The target was the theta subunit of DNA polymerase III from Gammaproteobacteria. Its binding site was a mostly helical surface where hydrophobic and aromatic side chains lay among charged ones.

Target sequence: MNIANLTQEEKDKINVDLAASGVAYKERLNMPVVASEVERQQPAHLREYFNERLVFYRDRSEKLPDGKSVQYLKKEKYINCDKL

The starting design was a 93-residue helical minibinder: SLKDEVKKAFKGTKAFYEKKGLSEFGQPGGAMGAVAGLDIPPEIKAKYLLEFVKEEEAKFNKYVEKNPEIIKEAEFMKEEYEFAKEILEEILS

Predicted starting complex, target first:
Amino acid sequence: MNIANLTQEEKDKINVDLAASGVAYKERLNMPVVASEVERQQPAHLREYFNERLVFYRDRSEKLPDGKSVQYLKKEKYINCDKL
Amino acid sequence: SLKDEVKKAFKGTKAFYEKKGLSEFGQPGGAMGAVAGLDIPPEIKAKYLLEFVKEEEAKFNKYVEKNPEIIKEAEFMKEEYEFAKEILEEILS
Repeated sequence: MNIANLTQEEKDKINVDLAASGVAYKERLNMPVVASEVERQQPAHLREYFNERLVFYRDRSEKLPDGKSVQYLKKEKYINCDKL
Repeated sequence: SLKDEVKKAFKGTKAFYEKKGLSEFGQPGGAMGAVAGLDIPPEIKAKYLLEFVKEEEAKFNKYVEKNPEIIKEAEFMKEEYEFAKEILEEILS
């Protein structure tokens, strides 16, 4: 679809996708987020769509490296940042 | 401004990358969530984010070329850039 000719519904769905992907990202990195609060901020008629996309983005996000991976957290207080 | 908000959100994940020794680069996923609430046309936000992510990826690839010893540490960043591009391209399709 040419973005210059999007309907309002298509524009609203883009915004929902941005919000849902952001939730999945923050959850994987253990950043503060409450998915149900983000859902409530979406237009009521798009909340089912939000939840469907959140499932999709959570699944895709699980295939990425863990942001709190144990391999980067030694039992000491340091993380492997001294190499750079 | 959209540019400023994207830059802030991108840098907002910088502490995570500093732990991995990649302090020059942020993570694009945080920027997607941060701009979603801005009162800017969604298609403009998504298009700008995609272009921004591609520009940052190019900088990252050049850095890895000059510092090949970080390839293992950088592996998850490659996945993060691919994740963001895949999502934004799908959103804009």

Binding was never measured; every structure and outcome here came from computational prediction. Each round made substitutions in the working design, the best binder up to that point, and was compared with it.

Round 1 tried A36E+I87M, and the variant was predicted to bind worse. In the binder's second helix, A36 had nestled against target L18 and A19, whereas glutamate only brushed A19 and V38. In the fourth helix, M87 kept target Y57 but traded S21 for F56, and the pose shifted. A charge beside a hydrophobic patch was a plausible cost, though the pairing left that unproven. Neither substitution was kept.

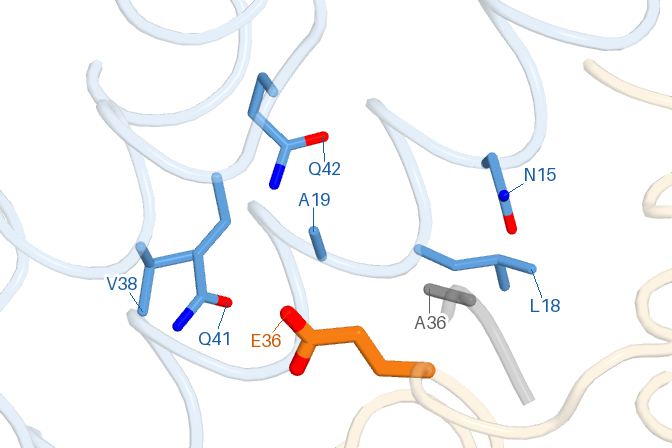
A36E near target L18, A19 and V38, with the old side chain gray, the new one orange and target residues blue. Throughout, dashed lines are the polar contacts of just the one model drawn; only those that persist from model to model count as bonds in the text.

In round 2, F83L+L88F appeared in the model to disfavor binding strongly. Binder F83 had rested against target R60 and L64, while L88, also in the fourth helix, had only grazed target L18. The variant could not be placed reliably, so its contacts were unreadable. Losing the ring at 83 or adding bulk at 88 could have been responsible, and the pair was dropped.

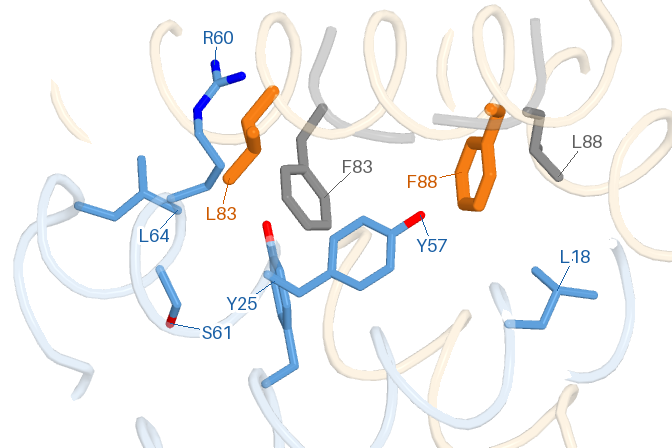
F83L+L88F among target L18, Y57, R60 and L64.

Computationally, the binder carrying F16L+E86L in round 3 bound comparably to the working design. In the first helix, F16 had leaned on target L29; the smaller leucine merely skimmed Y25 in a shifted pose. Position 86 stayed at the fringe of target R60. Neither original side chain seemed essential, but the working design stood.

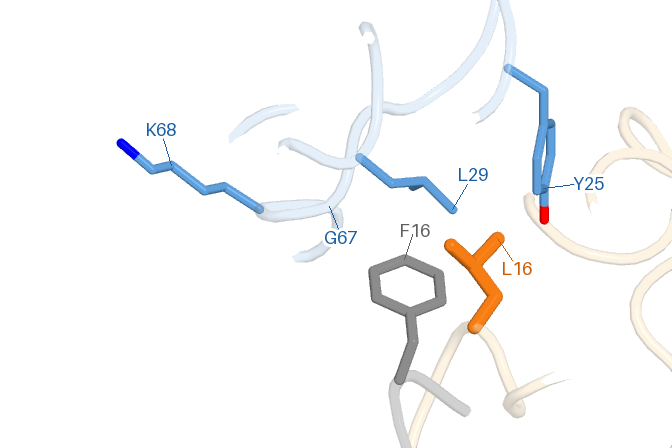
F16L near target Y25 and L29.

With K45R+E86D in round 4, the predicted grip was about as tight as before. Arginine in the third helix preserved the hydrogen bond from K45 to target N15 but lost its contact with L18. Binder D86 formed a salt bridge with target R60, and the pose moved. Gain and loss may have cancelled, and neither substitution was retained.

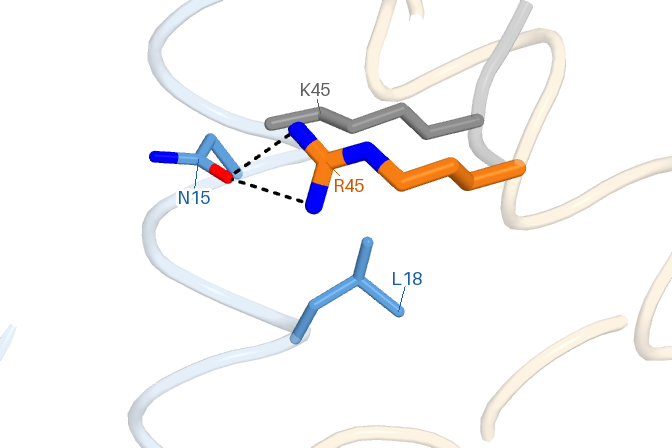
K45R beside target N15 and L18.

Against the working design, round 5's E73Q+F83Y ranked higher for predicted binding. Binder position 73 stayed peripheral, its faint contact moving from target Y72 to Y78. Y83 preserved the ring's contacts with target R60 and L64, and binder A46 gained target L18. Tyrosine adds a polar hydroxyl that could suit a partly exposed site beside arginine, but the contacts did not single out a cause. Both substitutions entered the working design.

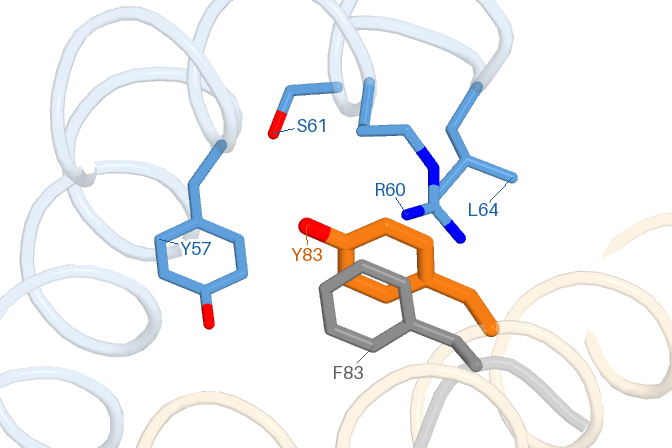
F83Y beside target Y57, R60, S61 and L64.

Round 6 brought E43S+Q73F, which was predicted to bind far worse. In the third helix, E43 had lain against target I3, L6 and K11 while forming a salt bridge with K11; Q73 had hardly reached the target. No dependable complex emerged. Serine has neither glutamate's reach nor its charge, making it the likelier culprit, although F73 could not be cleared. Both were discarded.

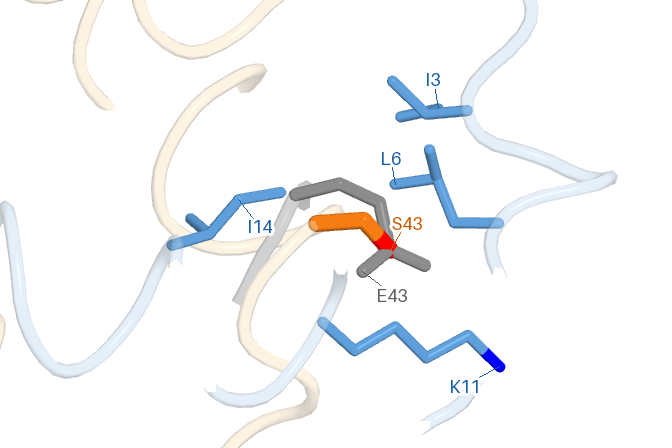
E43S near target I3, L6, K11 and I14.

Taken together, round 7's L49A+I87M appeared to favor binding in the model. Binder position 49 had no consistent target contact before or after. M87 added target R60 to the Y57 contact that isoleucine had made. As the pose shifted, binder V35 reached target L18 and Y83 reached S61, while the A36 backbone lost a hydrogen bond to target N15. Flexible methionine may have fitted the new arrangement, but given round 1, any benefit seemed to depend on context. Both were carried forward.

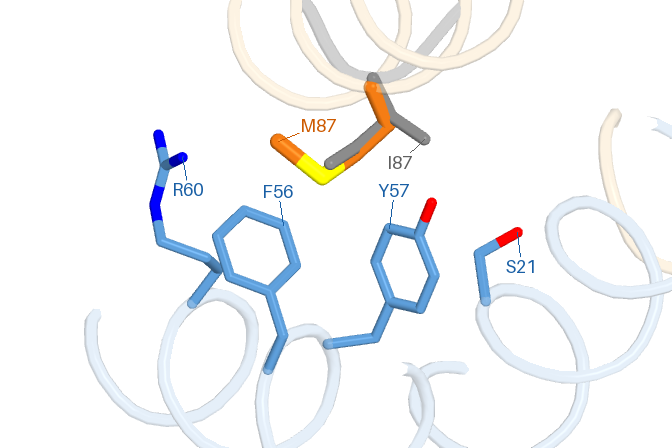
I87M near target S21, F56, Y57 and R60.

In round 8, the binder carrying S23T+A36H was computed to bind much like the working design. Binder loop position 23 lost its slight touch on target Y72, as Q27 lost its own contact there. H36 retained target L18 and A19 and added N15, suggesting that this position could accept a larger residue that preserved those contacts. The working design was unchanged.

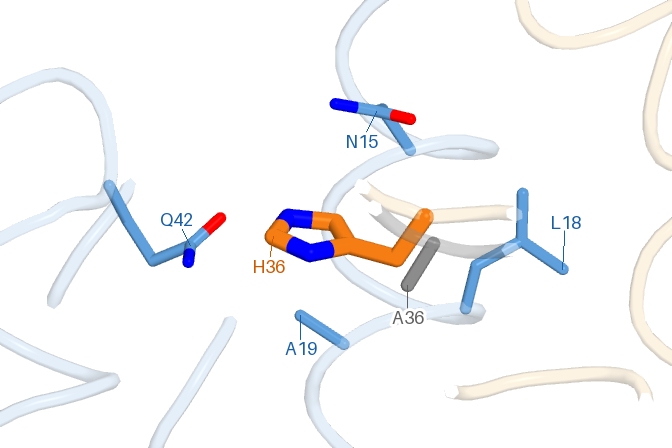
A36H beside target N15, L18 and A19.

Round 9's Q27L+I70V had a tighter predicted grip. Binder Q27, in a loop, had sat among target Y25, L29 and Y72 and hydrogen-bonded to Y25. Leucine gave up that bond but kept the same neighbors, plausibly a better match for such a hydrophobic cluster. Position 70, in another loop, stayed clear of the target, though an indirect contribution remained possible. Both substitutions were adopted.

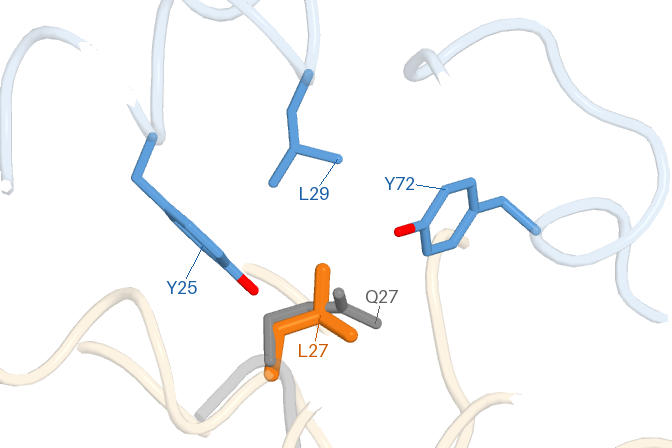
Q27L among target Y25, L29 and Y72.

Set against the working design, E79R+L92H in round 10 ranked far lower for predicted binding. Binder position 79 went from grazing target L64 to resting on P65, and position 92 lost its light contact with target M1 and I3. Elsewhere, binder E80 gained target Y72, but L22 lost it, and the salt bridge from binder E90 to target R60 broke. Reversing a charge near this arginine-rich face may have unsettled the fourth helix. The pair was set aside.

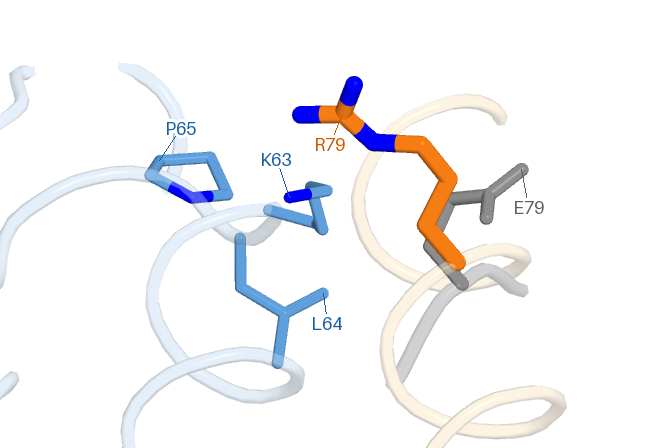
E79R near target K63, L64 and P65.

Round 11 tested E24D+E43I, and predicted binding was weaker. Binder loop position 24 remained marginal, drifting from target K74 toward E76 and I79. I43 touched target I14 but gave up I3, L6 and the K11 salt bridge, and binder E90 again lost target R60. Together with round 6, this suggested that position 43 needed glutamate's combination of length and charge. Neither substitution was kept.

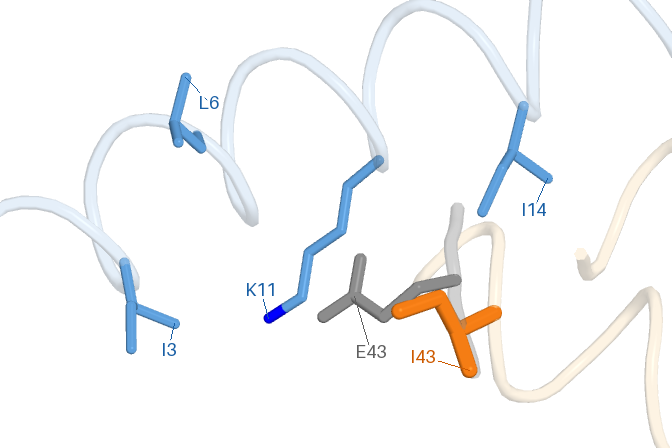
E43I near target I3, L6, K11 and I14.

As a pair, G21I+L22V in round 12 appeared to weaken modelled binding sharply. Binder G21 had skimmed target Y72 and K74, but isoleucine made no lasting contact. Position 22 left target Y72 for K75, the pose shifted, and the bridge from binder E90 to target R60 disappeared. Adjacent beta-branched residues may have restricted a loop that relied on glycine's freedom. The loop was left as it had been.

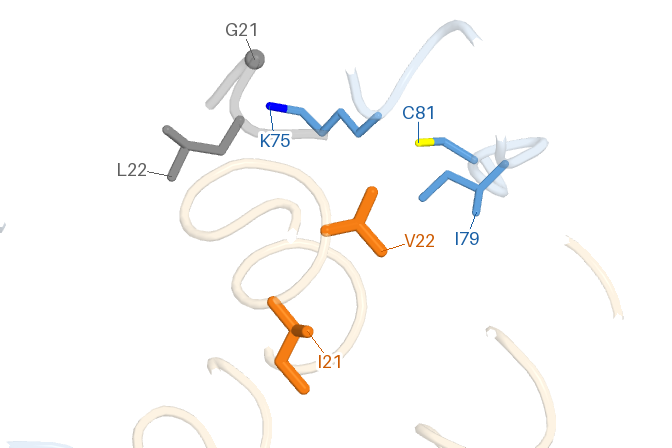
G21I+L22V near target K75, I79 and C81, with the old binder laid onto the new pose.

Computationally, round 13's L27Y+A36M bound less favorably than the working design. Y27 abandoned the target's Y25, L29 and Y72 cluster, perhaps being too large for leucine's place. M36 reached target G22, K26 and V38 and kept A19, but lost L18. Binder Y17 also lost target M31, M32 lost target L18, and E80 lost its hydrogen bond to target Y25. The new contacts apparently could not compensate, and both substitutions were dropped.

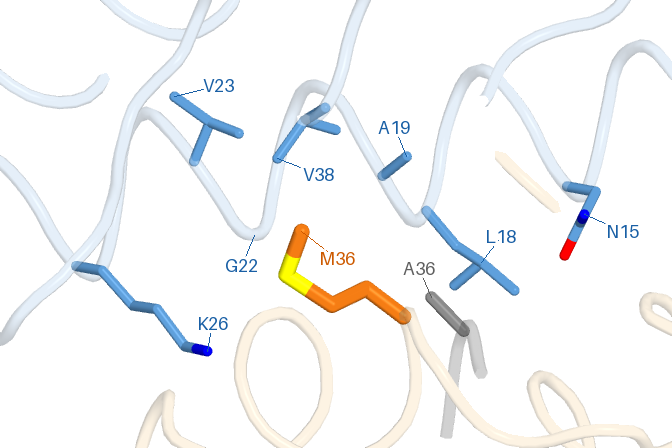
A36M among target L18, A19, G22, K26 and V38.

The predicted grip of A36E+I91F in round 14 was far looser. Binder A36 had covered target L18 and A19, and I91, late in the fourth helix, had fitted against target I14, D17 and L18. The model found no trustworthy arrangement for the variant. Charge on one side of target L18 and a rigid ring on the other could each have interfered, and neither was retained.

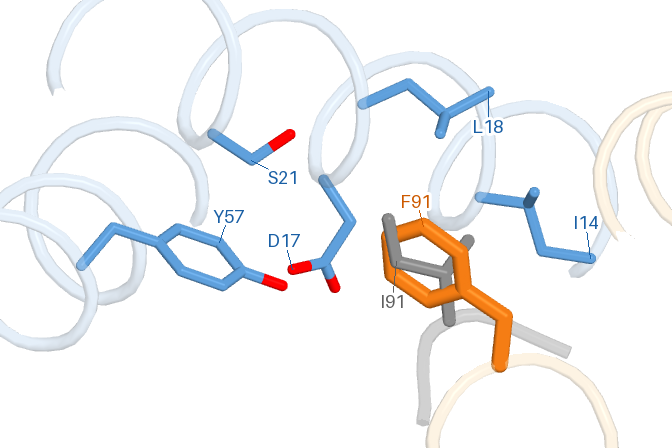
I91F near target I14, D17 and L18.

Compared with the working design, round 15's L27Y+L88F ranked much lower for predicted binding. Y27 again failed to engage the cluster leucine had occupied. F88 pressed more fully against target L18, but binder M32 lost that residue and E90 lost its bridge to target R60. The phenylalanine may simply have displaced an existing contact. The working design stood.

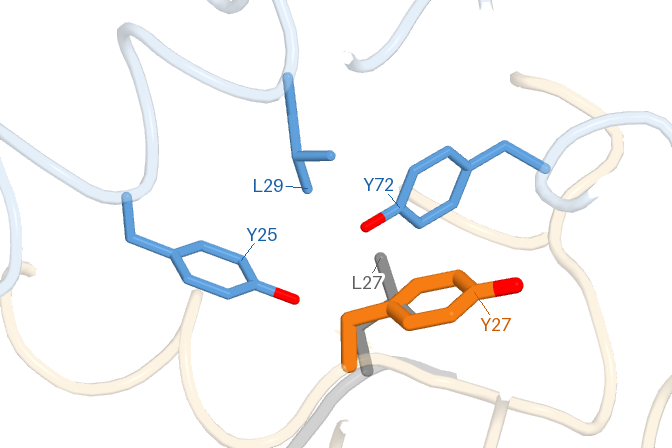
L27Y near target Y25, L29 and Y72.

Round 16 tried L22R+M32R, which was predicted to bind far worse. Binder position 22 exchanged its contact with target Y72 for hydrogen bonds to the backbone of target L29 and G67. In the second helix, R32 kept methionine's target neighbors, L18 and S21, and hydrogen-bonded to S21. However, binder L27 lost target Y25 and L29, and E80 lost its bond to target Y25. The new hydrogen bonds probably could not repay burying charge and disturbing the cluster, and the pair was not adopted.

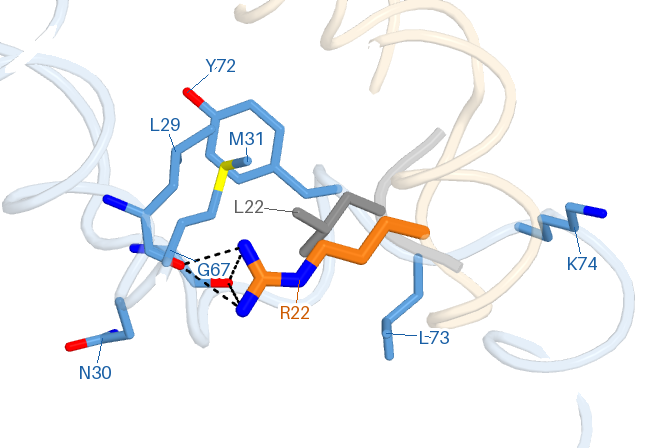
L22R near target L29, G67 and Y72.

The best design overall came from round 9 and carried Q27L+L49A+I70V+E73Q+F83Y+I87M. It was predicted to bind far better than the start, with a confidently modelled interface.

Final sequence: SLKDEVKKAFKGTKAFYEKKGLSEFGLPGGAMGAVAGLDIPPEIKAKYALEFVKEEEAKFNKYVEKNPEVIKQAEFMKEEYEYAKEMLEEILS

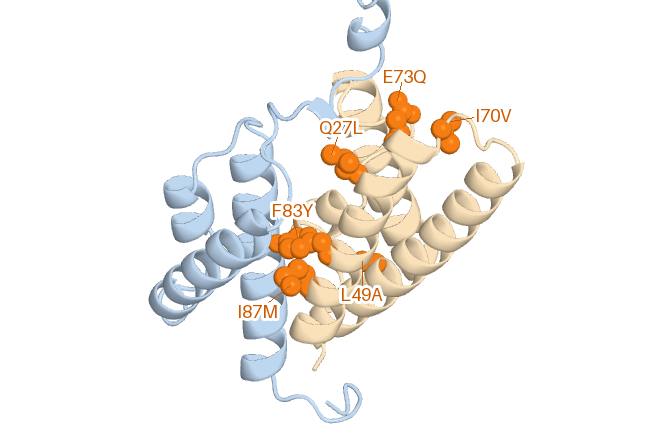
The final complex, with the target pale blue, the binder pale orange and side chains that differ from the start as orange spheres.

The predictions favored covering two hydrophobic regions of the target with closely fitting side chains. Around target L18, these were binder M32, V35, I91 and the small A36 and A46, with histidine tolerated at 36. Around target Y25, L29 and Y72, they were leucines at binder positions 22 and 27, supported by Y17 and F76. Alongside, the fourth helix did best with aromatic Y83 and flexible M87 against the target's Y57 to L64 stretch.

The favored design also met the target's basic residues with glutamates: binder E43 with target K11, E80 with R28, E86 with R60, and E90 with R53 and R60. Binder K45 supplied a hydrogen bond to target N15.

Since substitutions always came in pairs, individual effects remained inferences. The predictions argued against replacing binder E43, adding charge at 22, 32 or 36, reversing it at 79, putting aromatic rings at 27, 88 or 91, and placing beta-branched residues at 21 and 22. New contacts generally did not help when they came at the expense of the target's L18 patch, its Y25 cluster or the bridge from binder E90 to target R60.